A nanobody against a thioredoxin family protein

Our target is a thioredoxin family protein from a bacterium of the Terrabacteria group. Its site is formed mainly by two loops and the adjoining strand and helices.

The target sequence: MKIVKISAIWCGGCLVMNKVWENIKRNYPSIEIISLDFDMDSEEVEKYNVGEILPVTIFYKNDNEVKRINGEVKEQVLIDVIEELK

The starting nanobody: QVQLQESGGGLVQPGGSLRLSCAASGSISSLILVGWYRQAPGKQREPVAISGNDVITKYAEPVKGRFTISRDNAQNKVYLQMNSLKPEDTAVYYCWLKNIRTMEESWGQGTQVTVSS

Residues are numbered sequentially along each chain, not by an antibody scheme. Every structure and every effect on binding here is computed, not measured.

One target loop presents I9, W10 and C11, with helical G12 and L15 nearby. The other carries F38, D39 and M40, between strand residue D37 and helical E43. At the start, binder L33 in CDR1 and I50, I56 and K58 in CDR2 surround target I9, while CDR3 reaches W10, F38 and D39. Binder K58 and K98 form salt bridges with target D37 and D39, respectively. All edits are to the binder.

We begin with L33→I, S51→D, I56→V and K58→R, and predicted binding is sharply reduced. Three of the old side chains lay against target I9, and K58 also paired with D37. The variant has no reliable placement, so we cannot single out a cause.

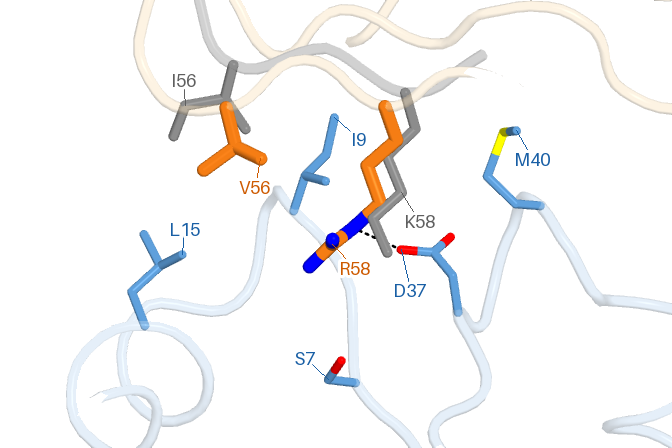
K58→R and I56→V near target I9, D37 and M40, with old side chains gray, new ones orange and target residues blue. Only one of the repeated predictions is pictured each time, with dashes for its possible hydrogen bonds; the description keeps to bonds found in a majority of the models.

S51→Y with I56→F scores far below the start. Serine only grazed target I9, while isoleucine rested on it. Two rings may crowd that spot, but the docking is too uncertain to tell.

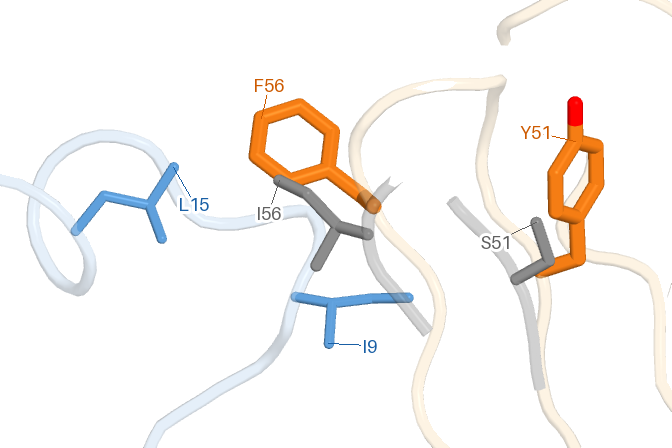
I56→F and S51→Y near target I9 and L15.

With I50→L, predicted binding is essentially unchanged. Leucine keeps target M40 and trades I9 for D39, while binder I56 picks up L15. It looks like an even exchange, and the start remains the current lead.

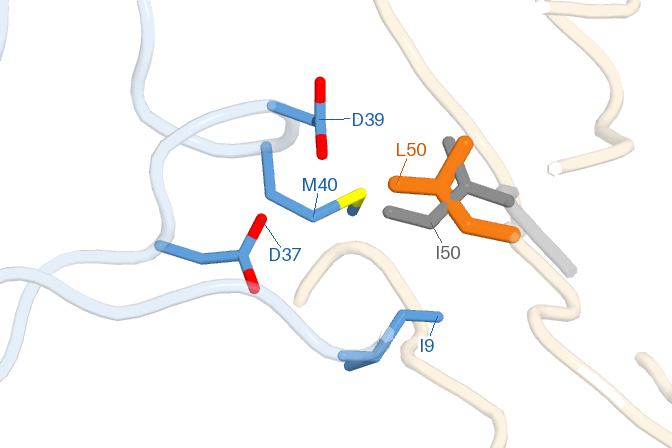
I50→L near target I9, D39 and M40.

Next come L33→E, G52→D, Y59→K and I100→L, and computed binding goes down steeply, with no dependable pose. Glutamate replaces a leucine that touched target I9, W10 and D39. An acid plausibly suits neither the hydrophobic pair nor the aspartate, though it is one edit of four.

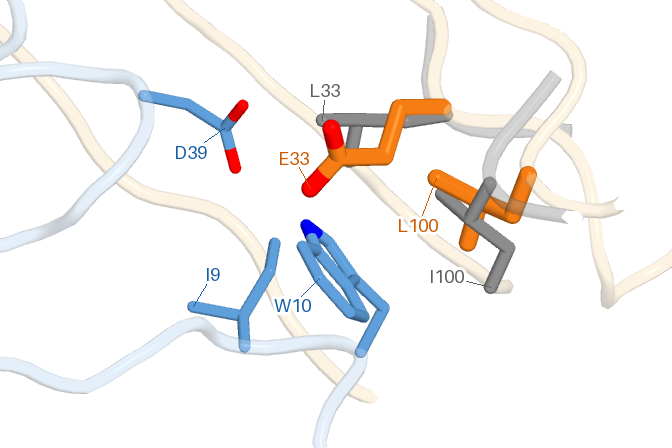
L33→E and I100→L, overlaid on the earlier pose near target I9, W10 and D39.

L33→Y alone makes the modelled interaction much weaker. Leucine's contacts with target I9, W10 and D39 give way to an unsettled complex, suggesting too little room for a ring.

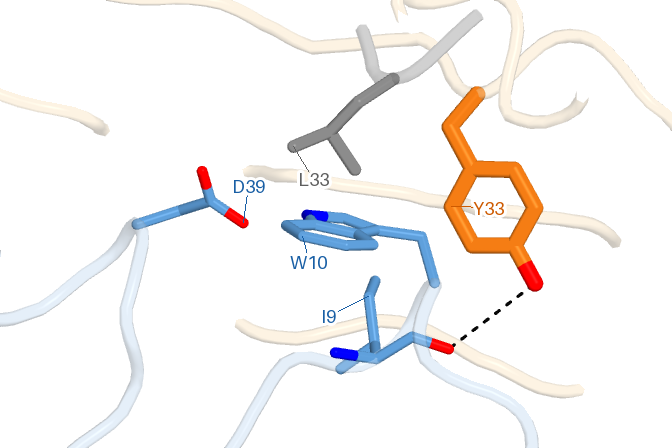
L33→Y near target I9, W10 and D39.

With I28→L and I56→R, predicted binding is improved. Position 28 in CDR1 makes no lasting contact either way. Arginine keeps isoleucine's packing on target I9, reaches L15 and hydrogen-bonds to the I9 backbone, combining a long carbon stem with a polar tip. Both edits enter the current lead.

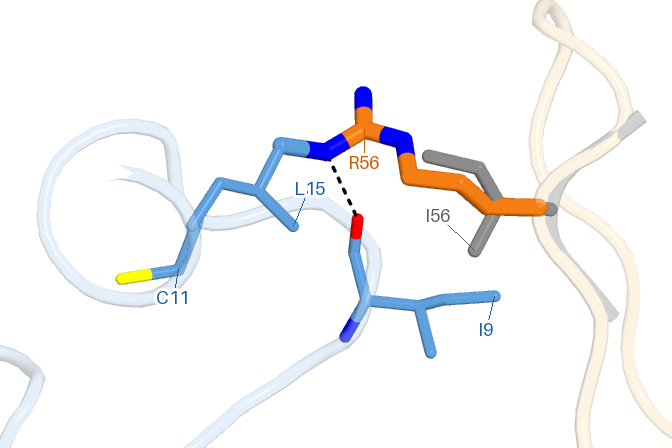
I56→R near target I9, C11 and L15.

R56→Y scores far below this lead. The model no longer places the binder with confidence, and a rigid ring probably cannot reproduce arginine's reach to the target I9 backbone.

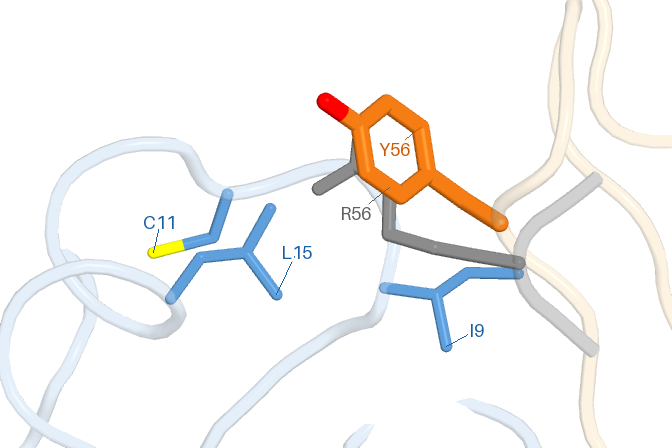
R56→Y near target I9, C11 and L15.

The reversion R56→I is computed to be unfavorable. Isoleucine still touches target I9 and L15, and binder K58 regains the D37 salt bridge that the current lead lacks, but the backbone hydrogen bond is gone. Since L28 stays, this isolates arginine's benefit.

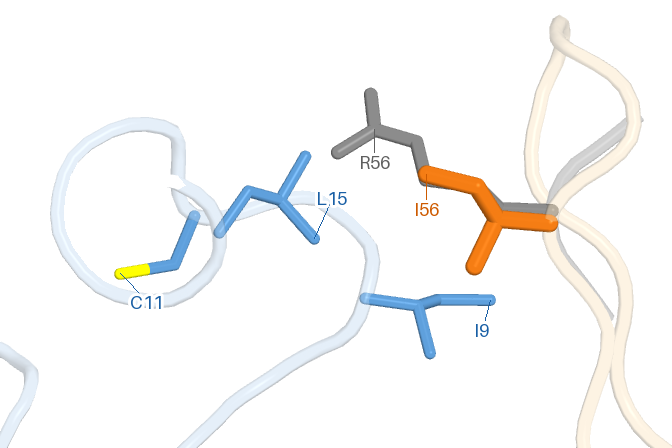
R56→I near target I9, C11 and L15.

After Y59→G, computed binding falls a long way and the pose becomes uncertain. This CDR2 tyrosine only brushed target M40, so contacts do not explain the loss. Glycine may loosen the binder's own structure.

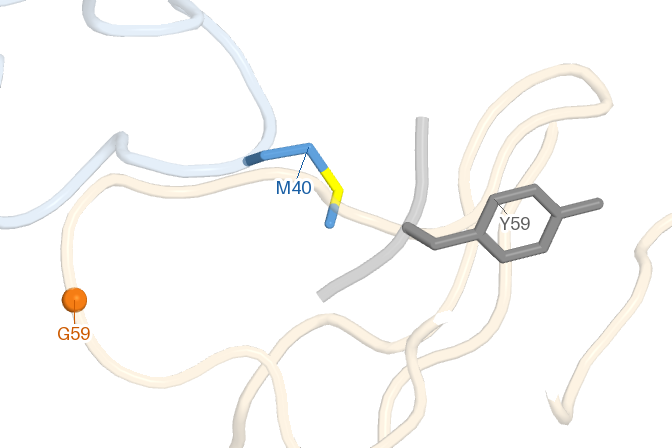
Y59→G, overlaid on the earlier pose near target M40.

L33→I, I50→L, S51→G and Y59→R together weaken the modelled interaction. Position 33 keeps only target W10, position 50 trades I9 for D39, and positions 51 and 59 remain marginal. Thinner packing around I9 may outweigh the restored salt bridge from binder K58 to D37.

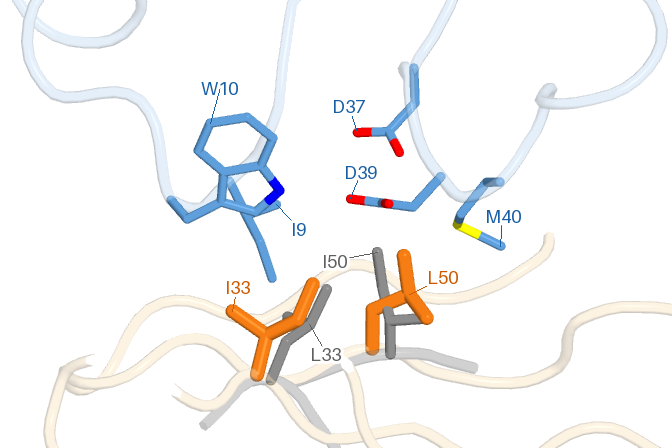
I50→L and L33→I near target I9, W10, D39 and M40.

R56→E with K58→D is computed to be strongly unfavorable, and no clear binding mode emerges. Glutamate cannot donate arginine's hydrogen bond to target I9, and aspartate replaces a lysine beside D37, where repulsion is likely.

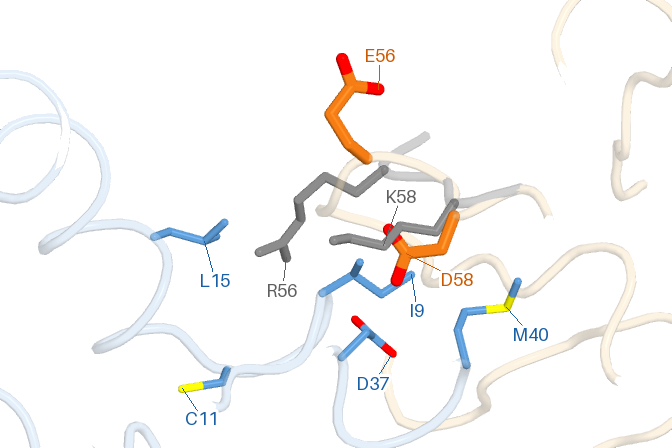
K58→D and R56→E, overlaid on the earlier pose near target I9 and D37.

With I50→V, S51→P, Y59→F and I100→T, predicted binding is greatly reduced. Smaller residues replace the isoleucines covering target I9, M40 and W10, and proline may distort CDR2. Without a trustworthy pose, these remain possibilities.

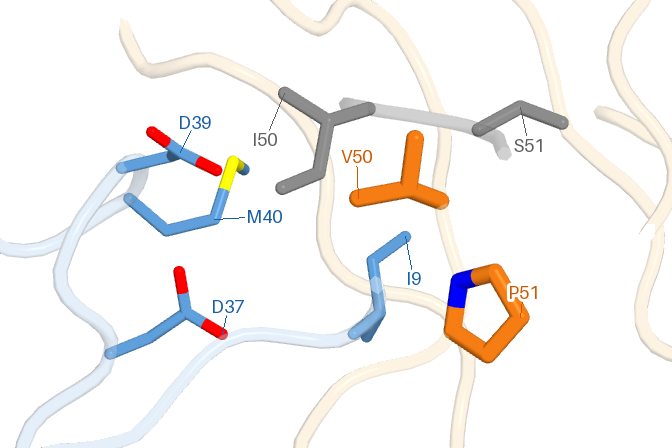
I50→V and S51→P near target I9 and M40.

The variant with I50→L, R56→A, K98→R and I100→Q also scores far lower, and its position is unresolved. Alanine cannot reach the target I9 backbone, and glutamine brings a polar group to W10. Arginine retains the charge that paired with D39, but its own effect is hidden.

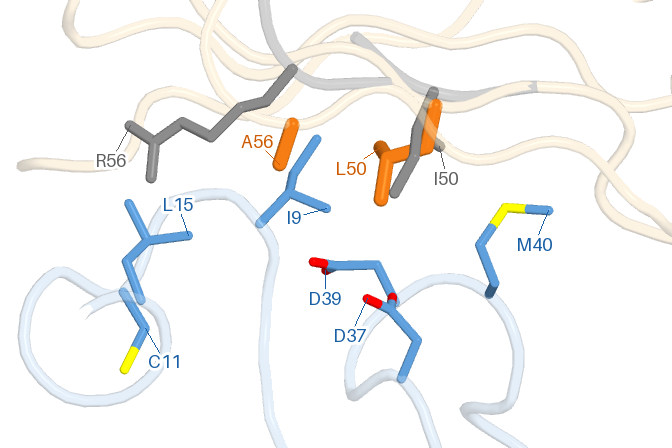
I50→L and R56→A, overlaid on the earlier pose near target I9, L15 and M40.

G52→Y makes the modelled interaction stronger. Glycine hardly met target I9, whereas tyrosine lies against both I9 and W10. The ring appears to fill vacant space over these hydrophobic side chains, and it joins the current lead.

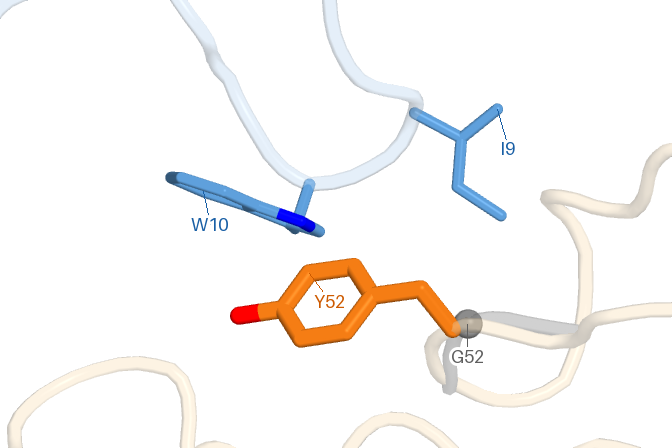
G52→Y near target I9 and W10.

With L33→V, S51→I, D54→E and V55→E, computed binding goes up. Valine keeps target I9 and W10 but leaves D39, position 51 still only skims I9, and CDR2 positions 54 and 55 make no persistent contact. The contacts offer no clear explanation, and all four edits carry forward.

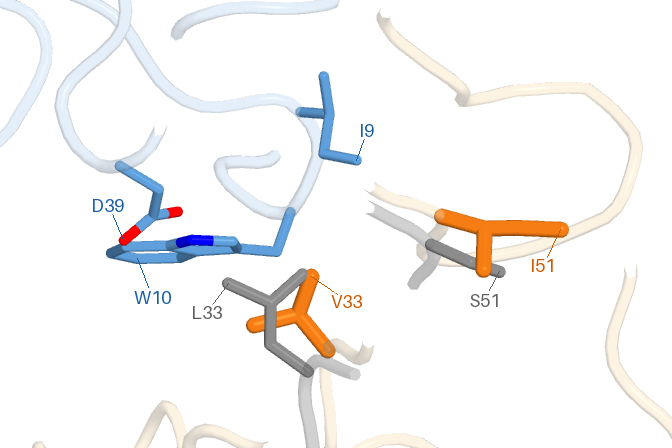
L33→V and S51→I near target I9, W10 and D39.

S29→D, Y52→A, R56→I and E104→R score below the new lead. Position 52 loses target W10, position 56 loses its backbone bond, and binder V33 slips off I9. Positions 29 and 104 have no regular contacts, so the losses around I9 and W10 are the likelier cause.

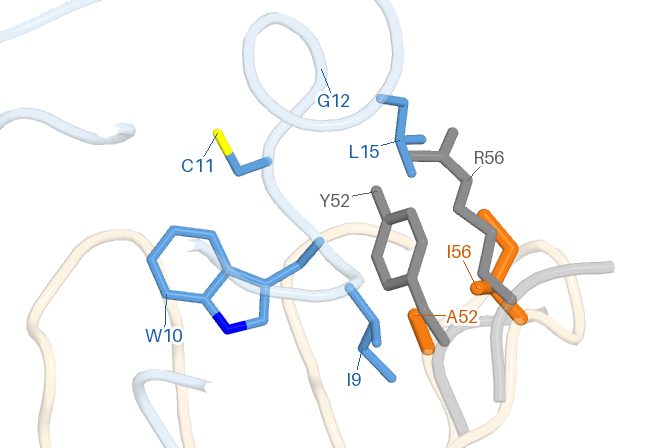
R56→I and Y52→A near target I9 and W10.

With V33→L, I50→V, Y52→L and K98→D, predicted binding drops heavily, leaving no credible pose. Three edits reshape the packing around target I9. The fourth turns D39's salt-bridge partner into another acid, a plausible source of repulsion.

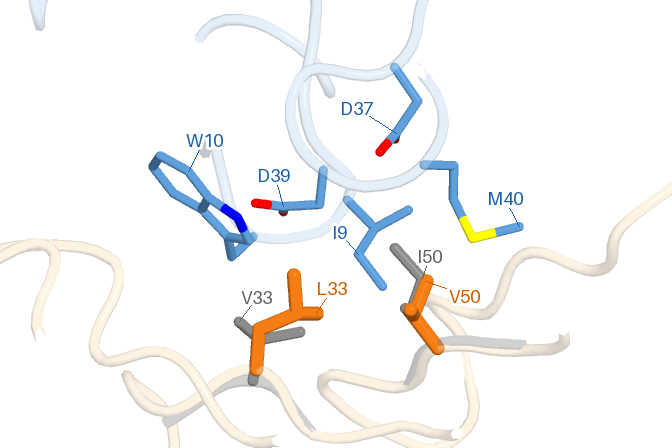
I50→V and V33→L, overlaid on the earlier pose near target I9, W10 and M40.

I50→V, R56→Y, Y59→W and I100→F leave the modelled interaction far weaker and its geometry in doubt. Contacts with target I9, M40 and W10 are all at stake, and tyrosine at 56 was already costly alone.

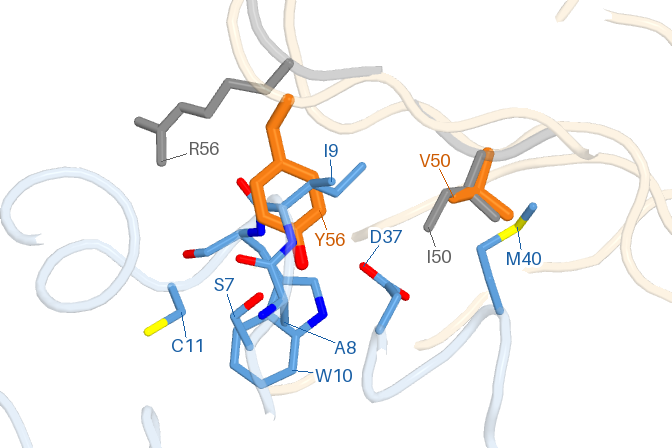
R56→Y and I50→V, overlaid on the earlier pose near target I9, W10 and M40.

V33→M, I50→W, Y52→R and T57→N score far below the current lead. The first three positions all packed against target I9, while T57 scarcely touched it. Added bulk and the loss of tyrosine's ring may both matter, but no firm pose is available to check.

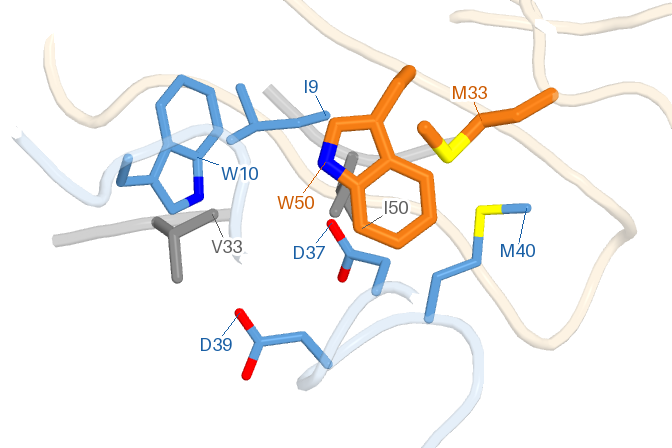
I50→W and V33→M near target I9, W10 and M40.

The best design overall therefore carries I28→L, L33→V, S51→I, G52→Y, D54→E, V55→E and I56→R. Its predicted binding is greatly improved over the start, with moderate confidence in the modelled interface.

Its sequence: QVQLQESGGGLVQPGGSLRLSCAASGSLSSLIVVGWYRQAPGKQREPVAIIYNEERTKYAEPVKGRFTISRDNAQNKVYLQMNSLKPEDTAVYYCWLKNIRTMEESWGQGTQVTVSS

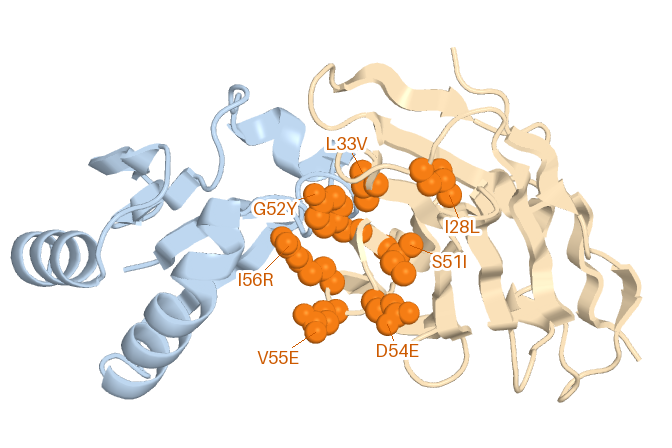
The final complex, with the target pale blue, the binder pale orange and side chains that differ from the start as orange spheres.

So what does this target want? The predictions favor close hydrophobic cover of its I9 and W10: a compact aliphatic residue at binder position 33, isoleucine or leucine at 50, and tyrosine at 52, with I100 and M103 also meeting W10. At 56 they favor arginine, which both packs against I9 and bonds to its backbone. Single edits support Y52 and R56 directly, whereas V33 arrived in a group.

On the other loop, binder P47, I50 and K58 cover target M40, with K58 also against D37. Target D39 receives a salt bridge from K98, packing from W96 and a backbone hydrogen bond from framework Y37. The predictions argue against tyrosine at 33 or 56 and glycine at 59. More tentatively, since these came only in combinations, they disfavor acids at 33, 56, 58 and 98, near the target's aspartates or its I9 backbone.